# Designing a minibinder against an ArsR family regulator

The target is an ArsR family transcriptional regulator from the Terrabacteria group.

Target sequence: MLEVAGLSELFKVLGDETRTKILYLLSYRELCVCDLAEILEMSLPAVSHHLRLLKAMRLVKYRREGKMVYYSLDDDHIVNLIREAQAHFAEER

Starting binder: SSEVARALREFWDLYMKAARLIEKGEASIETLRKLRKELREKAKELKKAIEEANLSPEERELKLNAYGFLRGWADGMFILAIYELKAANN

Co-folded model of the target and the binder:
């Protein structure tokens, strides 16, 4: 599968546990930087740094509403990545 | 190796057990904290199995990176579930 072919490179970039925690939280619902900082018990700048990296990788997207910026998963990339990772490491291995 | 596969199955089984309890609304904060600790121990066993397996450097790197992803993903689940339960209890 094409998704499996790129999995090794994505895991190299996602080896940071904090970025993966962020992805899990965003798989649940759309969240702002302040929500993520509160839930993860991190500073706003630290969360923002990780989000910039995830956006550059096209794993998350955002929309603006007033002063608030809300993040969510990029549906085409991250859903497939999660499914491939689960399949790769779950029942078949 | 078979040790990696077994350690992964044990990790995933425990993850799925916790996920089902959260989905059903049957997990207390104390239960989630206990399961999070248990999963941390399974994660240590999985990492050790990967490190001790006879793998090429490339295979080891892939599995250790995937391990980091799985550990972060699972911990995110526990963090969110505990946060939600605390918010519900005010």
């Amino acid at each position: 599968m094409l998704e499996v072919a790129g999995l090794s490179e994505l895991f190299k970039v996602l080896g940071d546990e904090t970025r993966t925690k962020i992805l899990y939280l965003l798989s649940y619902r759309e969240l702002c930087v302040c929500d993520l900082a509160e839930i993860l018990e991190m500073s706003l700048p630290a969360v923002s740094h990780h989000l910039r990296l995830l956006k550059a990788m096209r794993l998350v997207k955002y929309r603006r509403e007033g002063k608030m910026v809300y993040y969510s998963l990029d549906d085409d990339h991250i859903v497939n990545l999660i499914r491939e990772a689960q399949a790769h490491f779950a029942e078949e291995r | 190796s078979s040790e990696v596969a077994r350690a992964l199955r044990e990790f995933w089984d425990l993850y799925m057990k916790a996920a089902r309890l959260i989905e059903k609304g049957e997990a207390s904060i104390e239960t989630l904290r206990k399961l999070r600790k248990e999963l941390r121990e399974k994660a240590k066993e999985l990492k050790k199995a990967i490190e001790e397996a006879n793998l090429s450097p490339e295979e080891r790197e892939l599995k250790l990176n995937a391990y980091g992803f799985l550990r972060g993903w699972a911990d995110g689940m526990f963090i969110l579930a505990i946060y939600e339960l605390k918010a519900a209890n005010n």

All structures and outcomes here reflect a computed view of the interface rather than a laboratory measurement.

1. A66V, R71Y and Y83A, in binder helix 3, rank far below the starting design, which remains the baseline. Originally, A66 lies against target F11 and F89, R71 forms a salt bridge with target E17, and Y83 hydrogen-bonds to target E38. The variant cannot be placed reliably. Removing both a charge and a hydrogen-bond donor may be the cause.

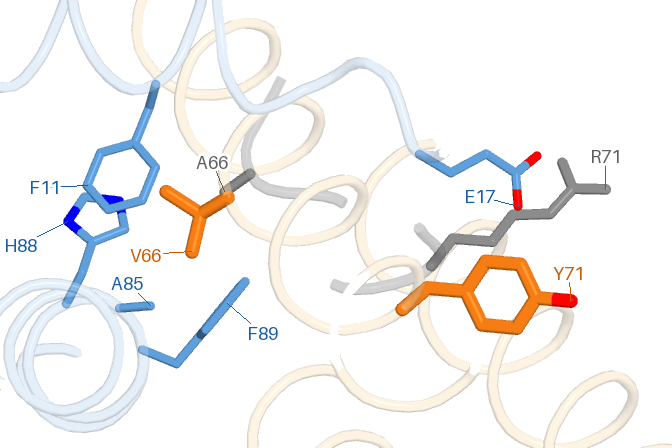
A66V and R71Y near target F11, E17 and F89, with old side chains gray, new ones orange and target residues blue. Each close-up shows one of several predicted models, with close polar atoms joined by dashes; some don't hold up in repeat predictions, and the text doesn't count them.

2. W73F, in helix 3, gives a poorer predicted binder. The tryptophan spans target T20, L23, Y24 and I82, and without it no dependable binding mode emerges. The smaller phenylalanine ring probably cannot cover this largely hydrophobic patch.

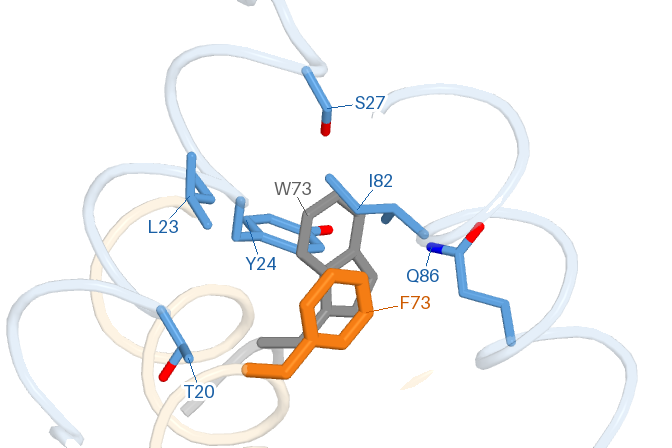
W73F with target T20, L23, Y24 and I82.

3. R9N, K63Y and A66I are favored by the calculation and become the baseline. In helix 3, K63 has no lasting contact, whereas Y63 rests on target H88 and F89 and hydrogen-bonds to target E92. I66 keeps alanine's partners and adds target A85. In helix 1, N9 gives up only a faint touch on target R93. Fuller packing around target F89 plausibly explains the joint gain.

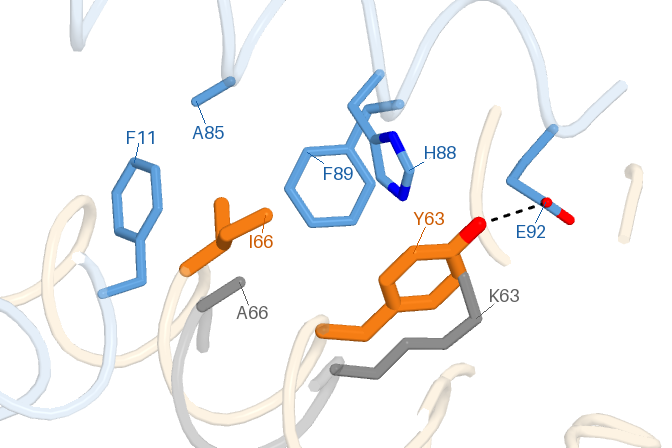
A66I and K63Y with target F11, A85, H88, F89 and E92.

4. With Y15N, D75N and Y83D, the design ranks much lower. Its placement is uncertain. In the baseline, Y15 in helix 1 only grazes target Y24, while D75 in helix 3 pairs with target K21 despite lying near the like-charged target E17. Asparagine cannot keep that salt bridge, and D83 would put an acid beside target E38. Either could hurt.

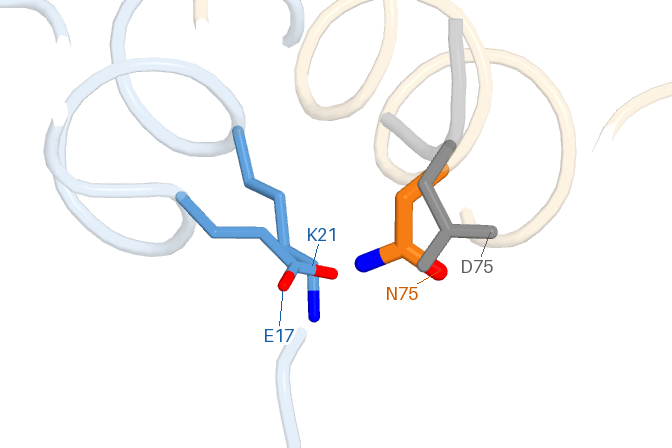
D75N laid onto the earlier design's pose, with target E17 and K21.

5. L8F, in helix 1, ranks higher and is carried forward. Leucine contacts target F89, while phenylalanine reaches target Q86 as well, suggesting that the broader ring covers this helix face better. Binder Y63 also gains a hydrogen bond to the backbone of target H88.

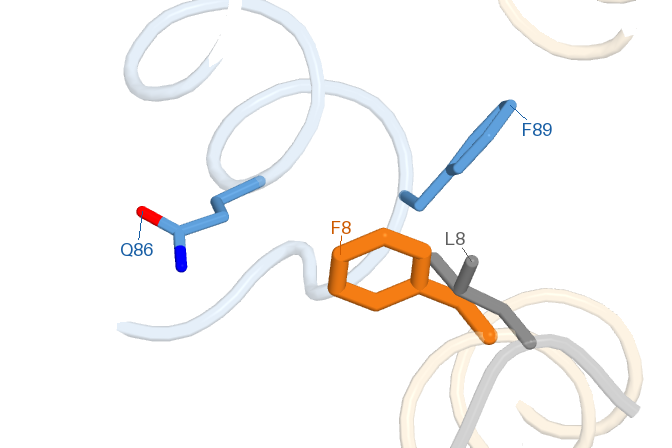
L8F with target Q86 and F89.

6. The calculation strongly disfavors L46M, L62V and W73N. In the baseline, L46 in helix 2 meets target F89, and L62 in helix 3 meets target S8 and F11. The variant yields no trustworthy complex. Swapping the broadly packed W73 for a small polar residue is a likely cause, consistent with design 2, though the other substitutions may contribute.

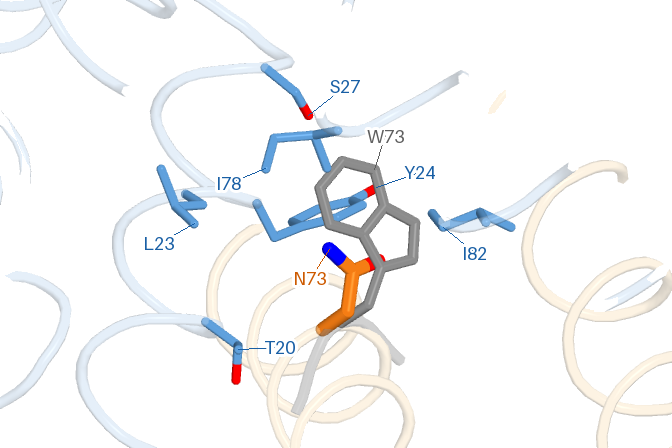
W73N with target T20, L23, Y24, S27, I78 and I82.

7. W12F, M16Q and L62N make a better predicted binder, and all are kept. In helix 1, position 12 shifts from target I82 to A85 and Q86, and Q16 hydrogen-bonds to target Q86 where methionine has no stable partner. N62 gives up target F11 but hydrogen-bonds to target S8. Binder N9 now bonds to the backbone of target F89 and A90. Together these polar contacts seem to outweigh packing lost at binder V4, F8 and I50.

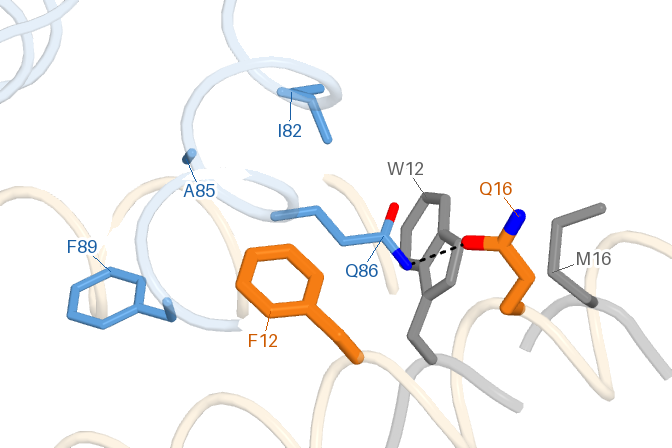
W12F and M16Q with target I82, A85, Q86 and F89.

8. N9K ranks below the baseline. Asparagine's hydrogen bonds to the target backbone give way to a glancing contact with target R93, and binder Q16 loses its bond to target Q86. A short, neutral amide appears to suit this helix end better than a long, positive side chain.

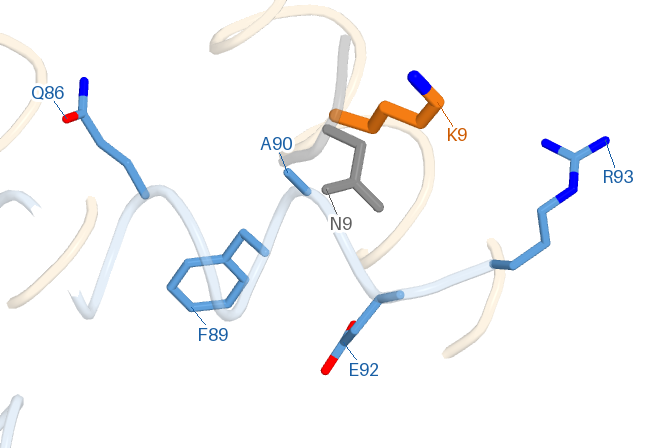
N9K with target Q86, F89, A90 and R93.

9. Q16T, N65Q and M77V are heavily disfavored by the calculation. The baseline has hydrogen bonds from Q16 to target Q86 and from N65 in helix 3 to target S8, with M77 farther along against target Y24. Altered side-chain lengths could spoil these contacts, but the modelled complex is too uncertain to tell.

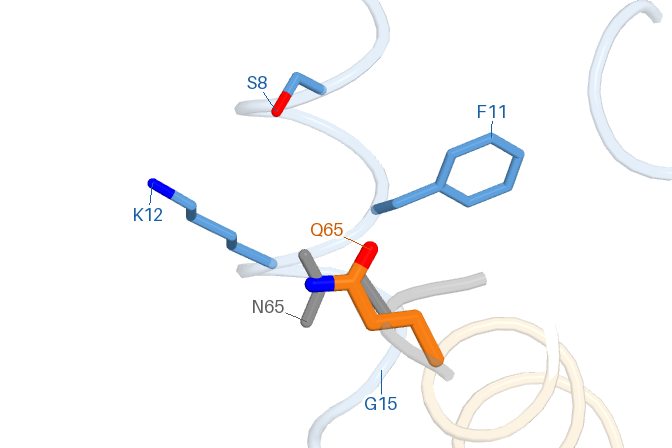
N65Q with target S8, F11 and K12.

10. N9G, E61R and M77F produce a much poorer predicted binder. Glycine loses asparagine's bonds to the target backbone, and the bond from binder Q16 to target Q86 goes too. In helix 3, reversing the charge at 61 removes a salt bridge with target K12, while F77 retains methionine's contact with target Y24. The polar losses are the likelier explanation.

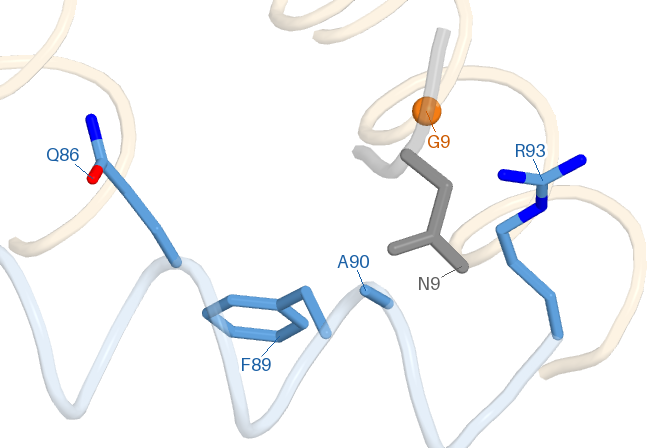
N9G with target Q86, F89, A90 and R93.

11. The design with R71M, G76A and E84F, all in helix 3, ranks far lower. Salt bridges from R71 to target E17 and from E84 to target R29 disappear, as do binder N9's bonds to the target backbone. A76 sits against target K21 and Y24, which glycine only skims, and F84 meets target Y28. The added packing apparently fails to compensate.

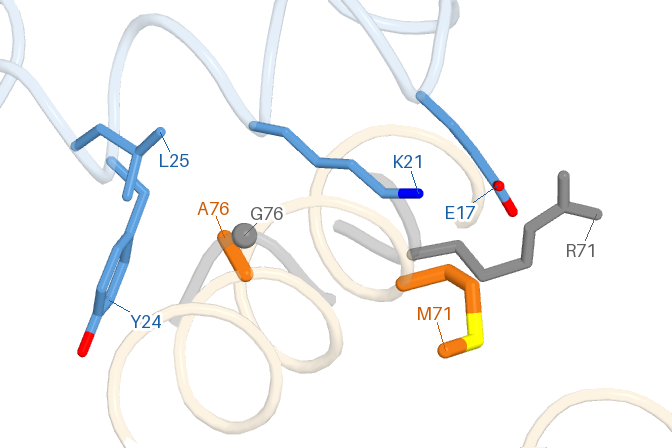
G76A and R71M with target E17, K21, Y24 and L25.

12. L80F, in helix 3, is strongly disfavored by the calculation. Leucine fits among target Y24, L25 and Y28, while phenylalanine trades Y24 for target I39. Distant contacts also lapse at binder N9, N65 and I66, so the larger ring may shift how the whole binder sits.

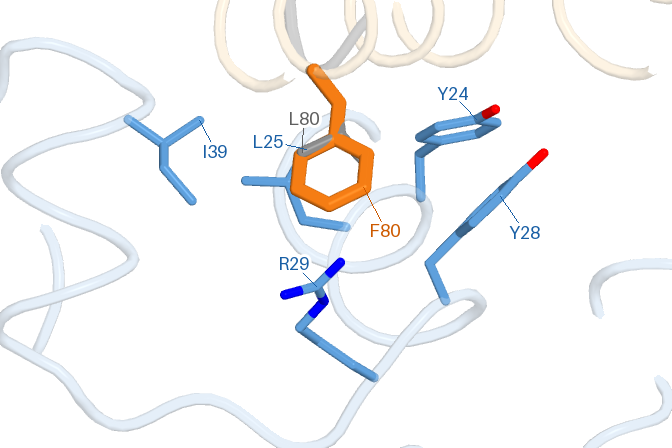
L80F with target Y24, L25, Y28 and I39.

13. G72S, in helix 3, yields a better predicted binder and joins the baseline. Glycine scarcely reaches target E17, T20 and K21, whereas serine settles against E17 and T20. It probably fills a small gap with a side chain compatible with these polar neighbors, and it may also steady the helix.

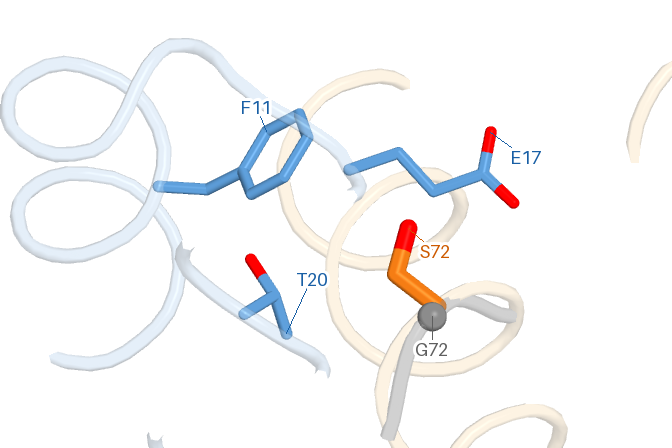
G72S with target F11, E17 and T20.

14. Y63K, a return to the starting residue, ranks much lower. Tyrosine contacts target M1 and F89, while lysine keeps F89 and hydrogen-bonds to target H88. Helix 1 contacts also rearrange, with binder N9 losing target F89 and binder F12 losing target A85. The aromatic ring may help maintain the orientation those contacts need.

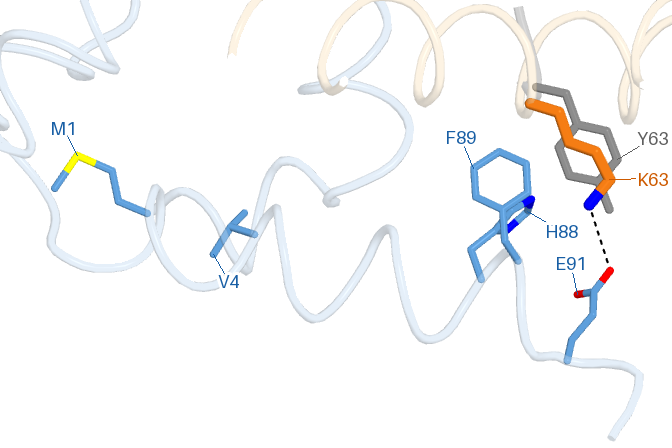
Y63K with target M1, H88 and F89.

15. F12W, N62L and G76A give a far poorer predicted binder. W12 returns to target I82 from A85 and Q86, and L62 exchanges a hydrogen bond with target S8 for contact with target H88. A76 again meets target K21 and Y24, while binder N9 loses its hold on target F89. Partly undoing the arrangement from design 7 may explain the drop, but A76 cannot be excluded.

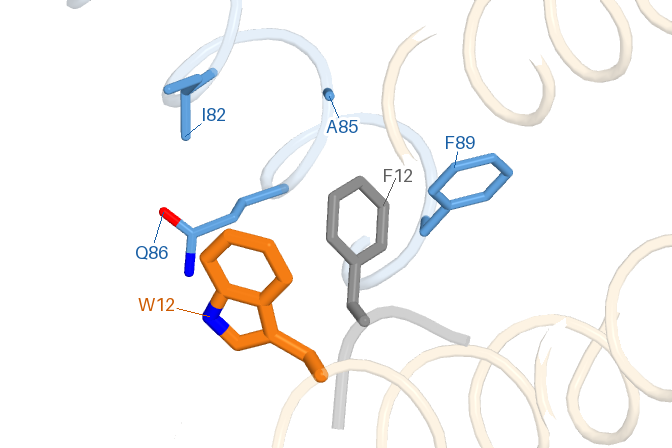
F12W with target I82, A85, Q86 and F89.

16. The calculation sharply disfavors E59M, F69R and L80Y, all in helix 3, and finds no convincing placement. In the baseline, E59 touches target M1, and F69 nestles among target L7, L10, F11, L14, T20, I78 and I82. Arginine would bring a charge into that hydrophobic cluster, probably at great cost, and Y80 may share the difficulty of F80 in design 12.

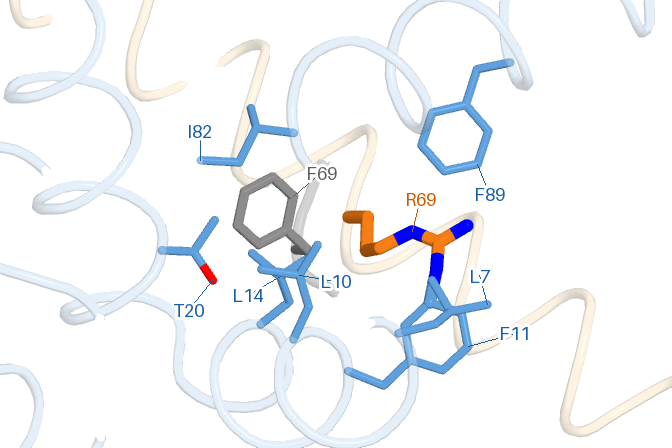
F69R with target L7, L10, F11, L14, T20 and I82.

Design 13 is the best overall and ranks far above the start, with a confidently predicted interface. It carries L8F, R9N, W12F, M16Q, L62N, K63Y, A66I and G72S.

Final binder: SSEVARAFNEFFDLYQKAARLIEKGEASIETLRKLRKELREKAKELKKAIEEANLSPEERENYLNIYGFLRSWADGMFILAIYELKAANN

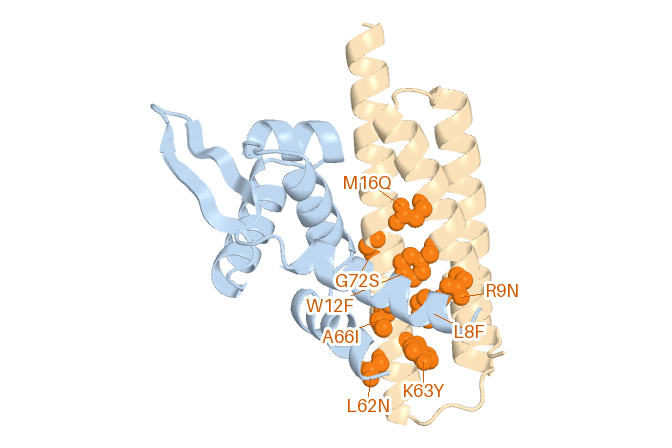
The final complex, with the target pale blue, the binder pale orange and side chains that differ from the start as orange spheres.

The predictions favor a hydrophobic center on binder helix 3: F69 in the cluster around target F11, tryptophan at 73 against target L23, Y24 and I82, and leucine rather than an aromatic ring at 80. Single substitutions also support aromatic F8 and Y63 near target F89, a small serine at 72, and asparagine at 9 to reach the target backbone.

Around this center, the calculation favors binder F12 and I66 for packing, and polar side chains matched to their partners: Q16 to target Q86, N62 and N65 to target S8, E61 to target K12, D75 to target K21, and Y83 to target E38. These preferences, like that for F69, rest on combined substitutions and are less certain individually. The predictions argue against shrinking W73, placing charge in the hydrophobic center, removing paired charges, or gaining local packing at the expense of helix 1's hydrogen bonds to the target.